Interviewer: The target is Transport-associated OB type 1 domain-containing protein, from a Campylobacterota bacterium: MNLLKTQLKSITTQKDLKIMEVVFDNETLYMILLELPINLNINDSVTLGIKPLHIAISKNFHVDTSFLNQIKVSVIAIEVGELLTAIEGVVNGVILQSVITTKAYYRLGINIGDTVIMLLPASELFIV

The starting nanobody is: EVQLVESGGGLVQAGGSLRLSCVASGIDFYDNNIAWYRQPPGNERDWVATIKDDVTAYADSVKGRFTVSRDNAKNTLYLQMNSLEPEDTATYYCWDQTDDIWGQGTLVTVSS

The two are predicted to dock like this:
Amino acid sequence: MNLLKTQLKSITTQKDLKIMEVVFDNETLYMILLELPINLNINDSVTLGIKPLHIAISKNFHVDTSFLNQIKVSVIAIEVGELLTAIEGVVNGVILQSVITTKAYYRLGINIGDTVIMLLPASELFIV
Amino acid sequence: EVQLVESGGGLVQAGGSLRLSCVASGIDFYDNNIAWYRQPPGNERDWVATIKDDVTAYADSVKGRFTVSRDNAKNTLYLQMNSLEPEDTATYYCWDQTDDIWGQGTLVTVSS
């Protein structure tokens, strides 16, 4: 489980849907949710979670995708399994883990020390 | 109870070297993600270096000058700081990401 310490930047609501904007490592991240915890205010500290299986990886910077949440990390650990490969990267001292298929790992050619983009779907972030 | 205690700070002339230590108690240090941060006077905390297993990562401002290492038998994280510059003046902290615990810090002052 990945944990990101953030600060609440804004909340936009339309009917039952909310888009929450938070600041992580001087970058804005976006998440989609239906309900907010009580007493959440602008600039409050909010810890977000995301499962490693939901984080995708790109080796290309500045790609055109629907992923608004793009985090540059330096790869510091790789654990290759038969079907799945775990990749850990560091961003401003925080270690994040992505789990991808081993086939995708070999296709991308990721090595320790590489800088890669972790793509975090707004729908897969949750408040911890 | 988990504690992190930094030591080894002090006054040093530019170009000099210092070695900082972070001793952990109440946890198995080698199972946790632990990193060095620093807080310059009047500024926010900045990441310095991370070690996971035997792989290290550094902030660009310290690459080639600082080396992070650890001794699992002593439950200790080290930061070797070489070629120190006045901009390295800060309170240095270790942080355990796994338990979200900070040490109290050790002051490093680099004079020109």

Designer: Every structure and outcome here is computed rather than measured, resting on a model's assessment of the predicted interface.

Interviewer: Numbering each chain sequentially, the first candidate is K52H in the binder's CDR2. The lysine lies against target I76 and I95 and forms a salt bridge with E88. What happens?

Designer: By the model, binding is far less likely. No reliable pose emerges, possibly because the shorter, mostly neutral histidine cannot replace the salt bridge. K52 stays.

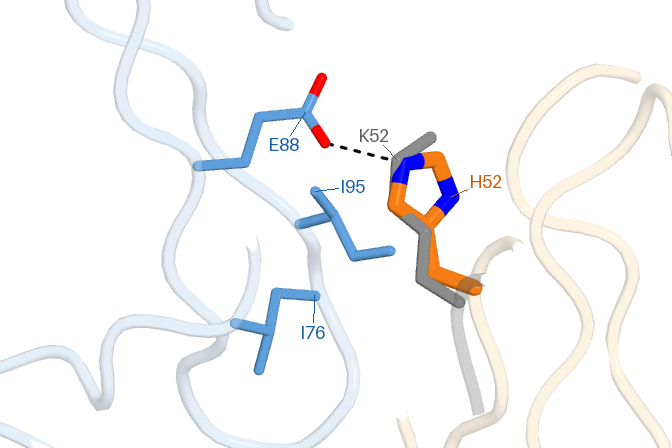
K52H, with the old side chain gray, the new one orange, and target I76, E88 and I95 blue. Only one of the repeated predictions is pictured each time, with dashes for its possible hydrogen bonds; some don't hold up in repeat predictions, and the text doesn't count them.

Interviewer: What about T98Q in CDR3, where the threonine has no consistent contact with the target?

Designer: This candidate is more likely to bind, by the model, and becomes the working design. Glutamine makes no lasting contact either, so the contacts don't explain the gain.

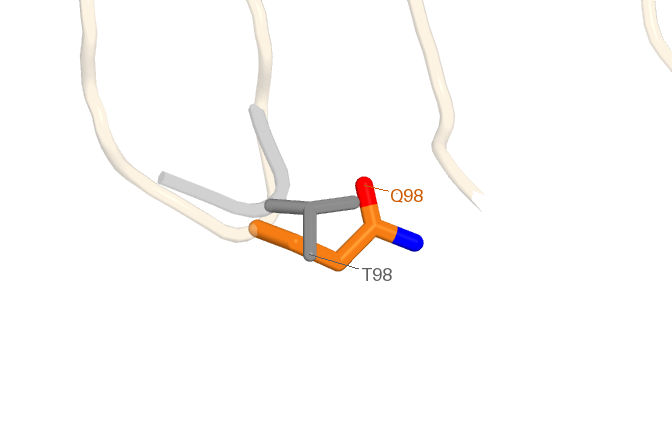
T98Q, with no target residue near enough to draw.

Interviewer: Next door, binder Q97 rests on target V94 and I95 and hydrogen-bonds to the I95 backbone. How does Q97A fare?

Designer: The model makes binding much less likely. Alanine loses those contacts and the pose shifts. Binder N33 and T50 gain hydrogen bonds to the target backbone, but K52 loses its salt bridge. Glutamine probably anchors the original orientation.

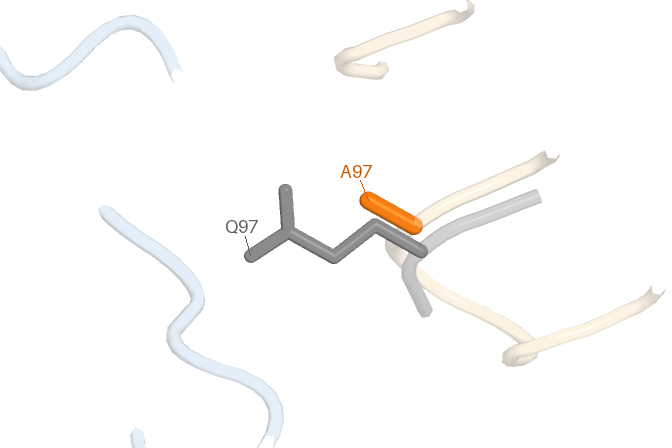
Q97A, with the old binder overlaid on the new pose and no target residue within drawing range.

Interviewer: Also in CDR3, W95 sits against target V94. What does W95Y do?

Designer: It lowers the predicted chance of binding. Tyrosine only grazes target K5, the binder moves, and framework residues Y37 and W47 lose their interactions with target N92, though backbone hydrogen bonds form elsewhere. The broader tryptophan ring may cover V94 better.

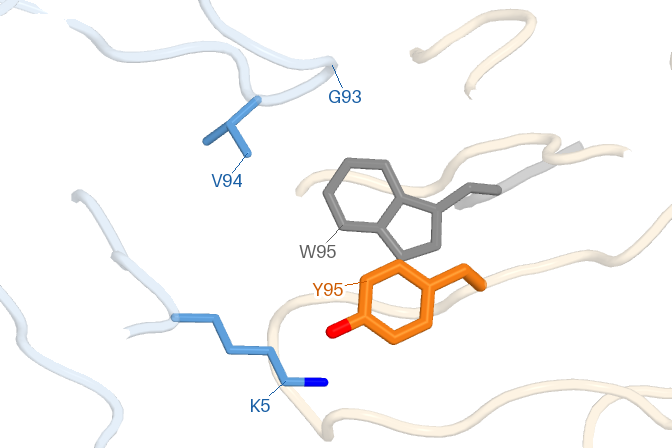
W95Y beside target K5, G93 and V94.

Interviewer: Q97V puts a branched hydrophobic side chain where glutamine meets target V94 and I95. And the result?

Designer: Far less likely to bind, by the model. Valine merely brushes target K5 and V94, and the shifted pose again costs binder K52 its salt bridge. Neither alanine nor valine has glutamine's reach or amide, which suggests that those features matter.

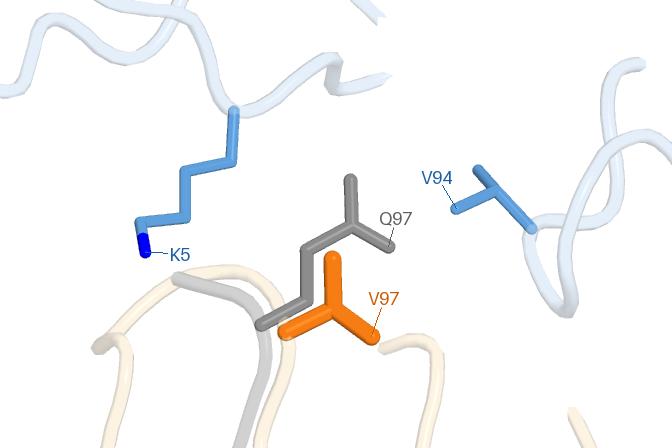
Q97V near target K5 and V94, with the old binder overlaid on the new pose.

Interviewer: With T98Q in place, what comes of K52H, replacing the lysine that pairs with target E88?

Designer: Predicted binding is again much less likely. Histidine reaches target I76 and I95 and hydrogen-bonds to E88, but binder D53 now lies near that glutamate. Without lysine's positive charge, the acids may repel each other.

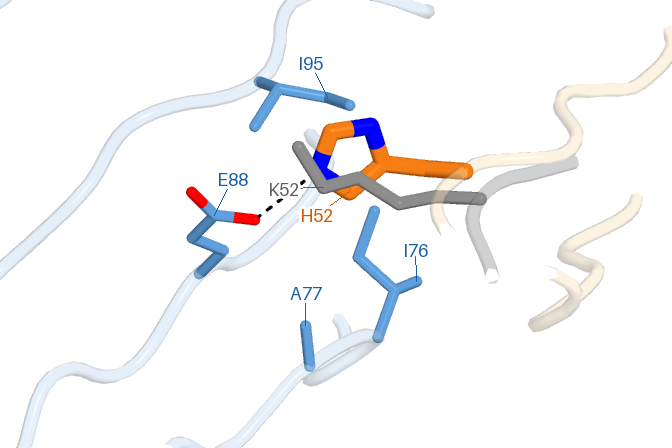
K52H among target I76, A77, E88 and I95.

Interviewer: A57 in CDR2 lightly touches target I76 and V90. What follows from A57H?

Designer: The candidate is far less likely to bind, by the model, which cannot place it with confidence. The ring is probably too bulky for this spot.

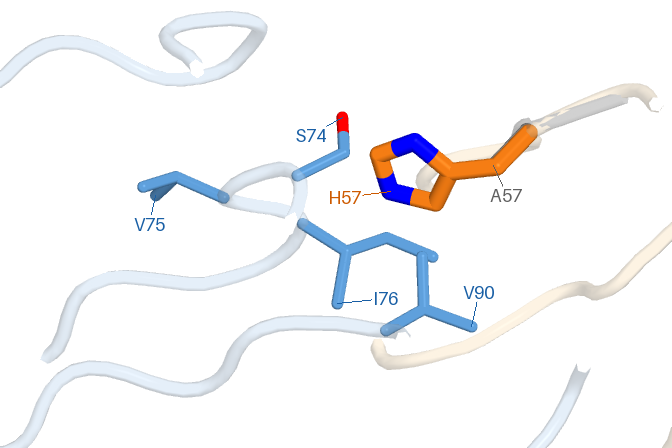
A57H overlaid on the earlier pose, with target S74, V75, I76 and V90.

Interviewer: And A57S, adding a hydroxyl to that alanine beside target I76 and V90?

Designer: Binding becomes less likely in the model. Serine skims the same residues and target S74. A polar group may be poorly suited to these hydrophobic neighbors, even when it is small.

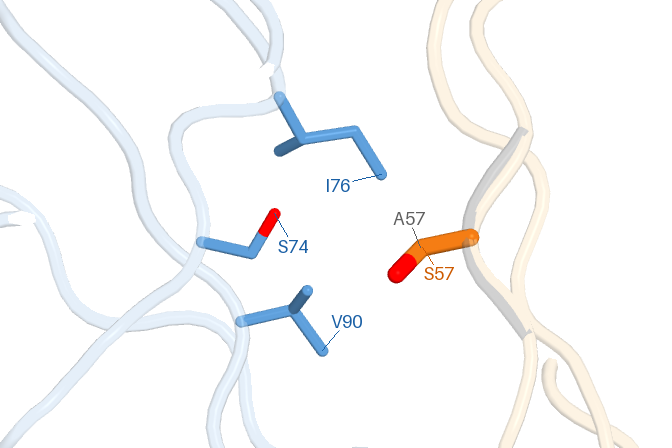
A57S near target S74, I76 and V90.

Interviewer: T50, also in CDR2, grazes target I76, V90, G93 and I95. How does T50Y turn out?

Designer: The modelled likelihood of binding drops sharply, and no dependable pose appears. There may be too little room for an aromatic ring.

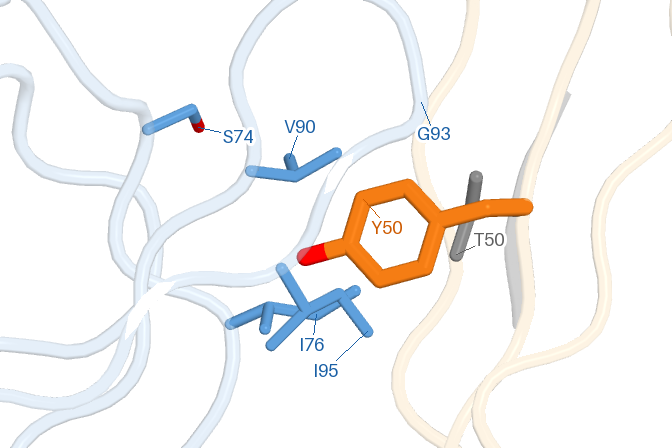
T50Y overlaid on the earlier pose, with target S74, I76, V90, G93 and I95.

Interviewer: In CDR3, D100 lies against target K5 and forms a salt bridge with it. What about D100Y?

Designer: That is less likely to bind, by the model. Tyrosine still meets K5, and binder N33 gains a hydrogen bond to the backbone of target G93, but these apparently don't make up for the lost charge pair.

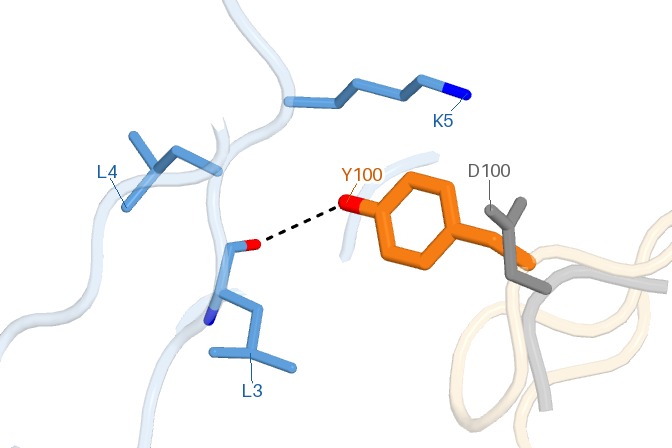
D100Y beside target L3, L4 and K5.

Interviewer: T50V swaps a hydroxyl for a methyl on the threonine bordering target I76, V90, G93 and I95. What is the effect?

Designer: The model finds binding far less likely. Valine brushes V90, G93 and I95, while binder K52 loses its packing with target I76, and binder V55 with target I112. Since the size hardly changes, the hydroxyl may matter, although the contacts show no partner for it.

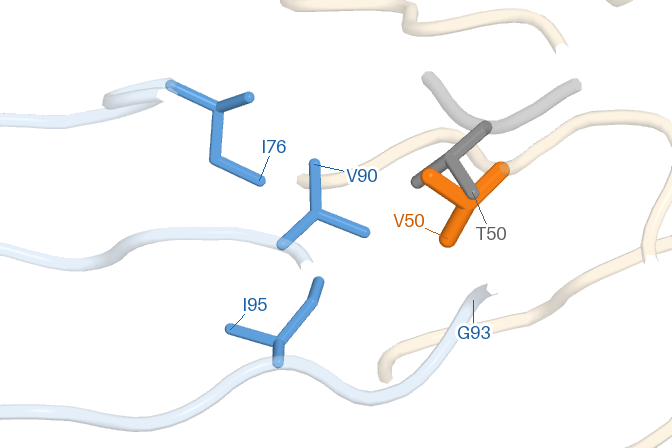
T50V among target I76, V90, G93 and I95.

Interviewer: And T50R, giving that same lightly touching position a long, positive side chain?

Designer: Much less likely to bind, by the model, with no trustworthy pose. Arginine plausibly brings too much bulk and charge to a hydrophobic patch. The working design keeps threonine.

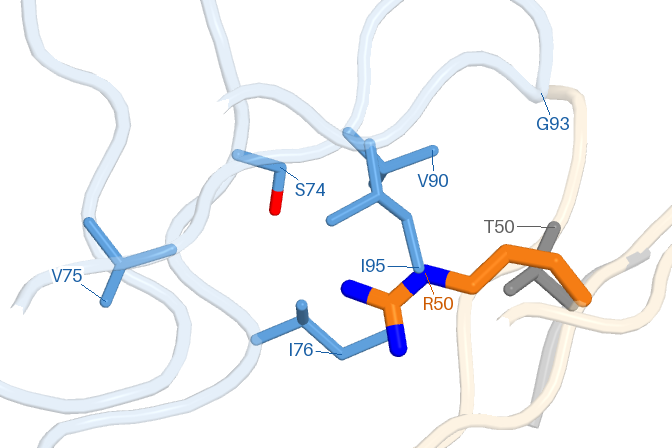
T50R overlaid on the earlier pose, with target S74, V75, I76, V90, G93 and I95.

Interviewer: N33 in CDR1 leans on target I95. How does the substitution N33F do?

Designer: Its predicted chance of binding is far lower, and its placement is uncertain. Phenylalanine often suits an isoleucine neighbor, but here it may crowd the interface.

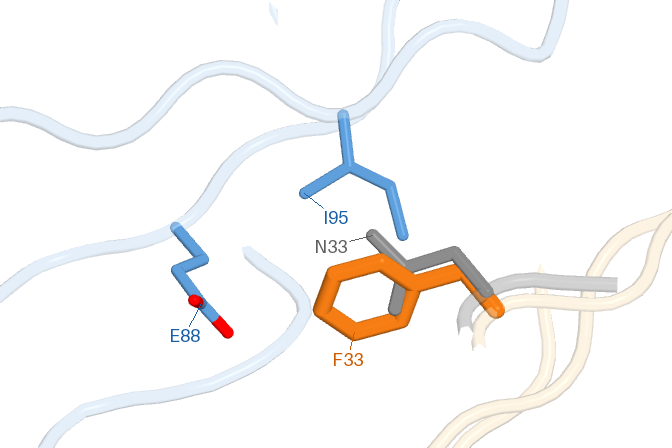
N33F near target E88 and I95.

Interviewer: V55 in CDR2 nestles against target I76 and I112. What happens when V55G removes that side chain?

Designer: Binding is more likely, by the model, so V55G joins T98Q in the working design. Glycine only skims those residues, but binder T50 now settles against target V90 and I95, and binder A57 against V90. Less bulk or greater backbone freedom may let CDR2 sit closer.

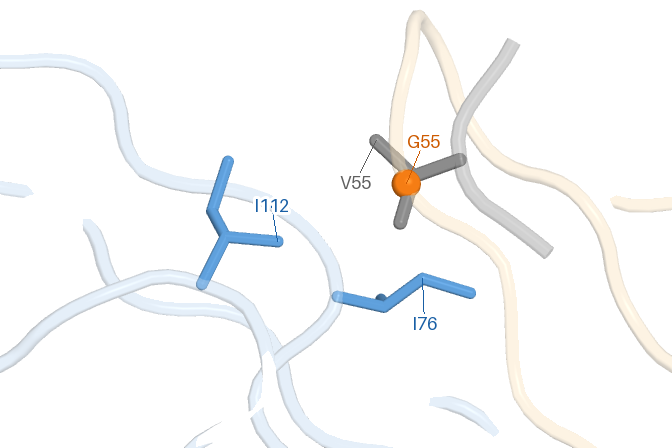
V55G beside target I76 and I112.

Interviewer: In this new background, binder K52 still meets target I76, I95 and E88. What does K52H do here?

Designer: It leaves the candidate less likely to bind than the working design, by the model. Histidine contacts the same residues and hydrogen-bonds to E88, but binder D53 again comes near that acid, and binder A57 loses its packing with target V90. The positive charge still seems useful, and lysine stays.

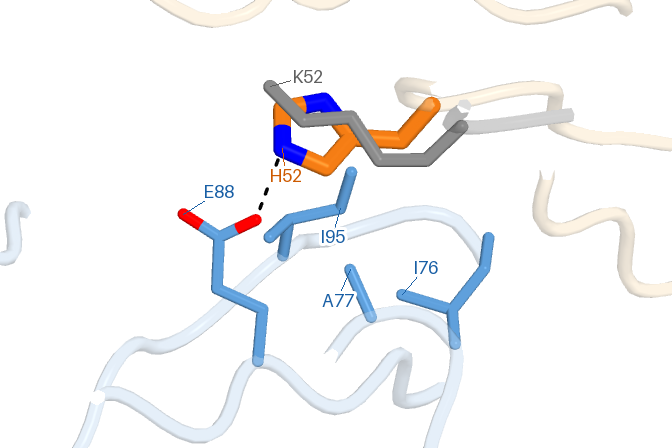
K52H with target I76, A77, E88 and I95.

Interviewer: D31 in CDR1 has no persistent target contact. What about D31N?

Designer: The model rates it about as likely to bind. Asparagine doesn't engage the target either, which may be why removing the charge matters little. It is not carried forward.

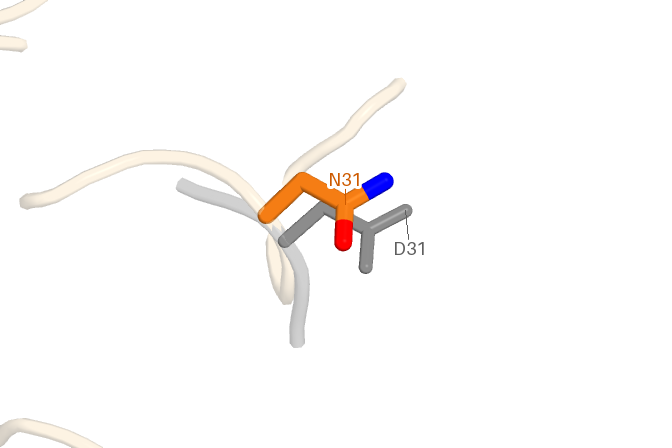
D31N, with no target residue close enough to show.

Interviewer: Which design is best overall?

Designer: The one carrying T98Q and V55G. By the model, it is far more likely to bind than the starting nanobody, with moderate confidence in its predicted interface: EVQLVESGGGLVQAGGSLRLSCVASGIDFYDNNIAWYRQPPGNERDWVATIKDDGTAYADSVKGRFTVSRDNAKNTLYLQMNSLEPEDTATYYCWDQQDDIWGQGTLVTVSS

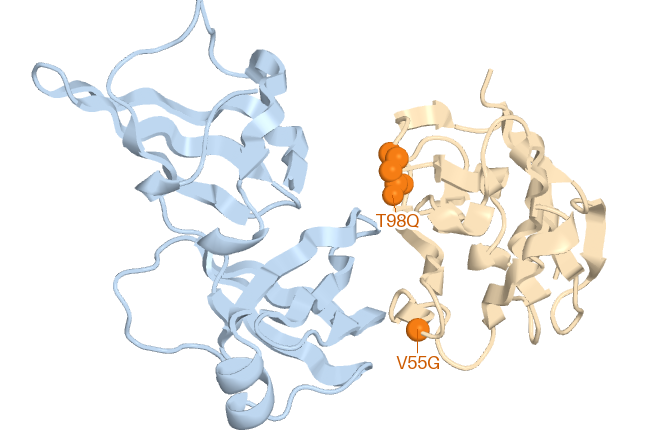
The whole final complex, with the target pale blue, the binder pale orange, and the substitutions T98Q and V55G marked by orange spheres.

Interviewer: So what does this target want from a binder?

Designer: The predictions favor covering the target's hydrophobic strand residues I76, V90, V94 and I95 while pairing nearby charges: binder K52 with target E88, and binder D100 with target K5. In CDR3, they favor tryptophan at 95 over target V94 and glutamine at 97 bonding to the target's I95 backbone. Framework Y37 and W47 engage the target loop around N92, though no substitution tests them.

CDR2 does best with compact residues: threonine at 50, alanine at 57 and glycine at 55. Glutamine at binder position 98 is favored for reasons that remain unclear. The predictions argue against bulky side chains at binder positions 33, 50 and 57, against even modest polarity changes at 50 and 57, and against giving up either salt bridge.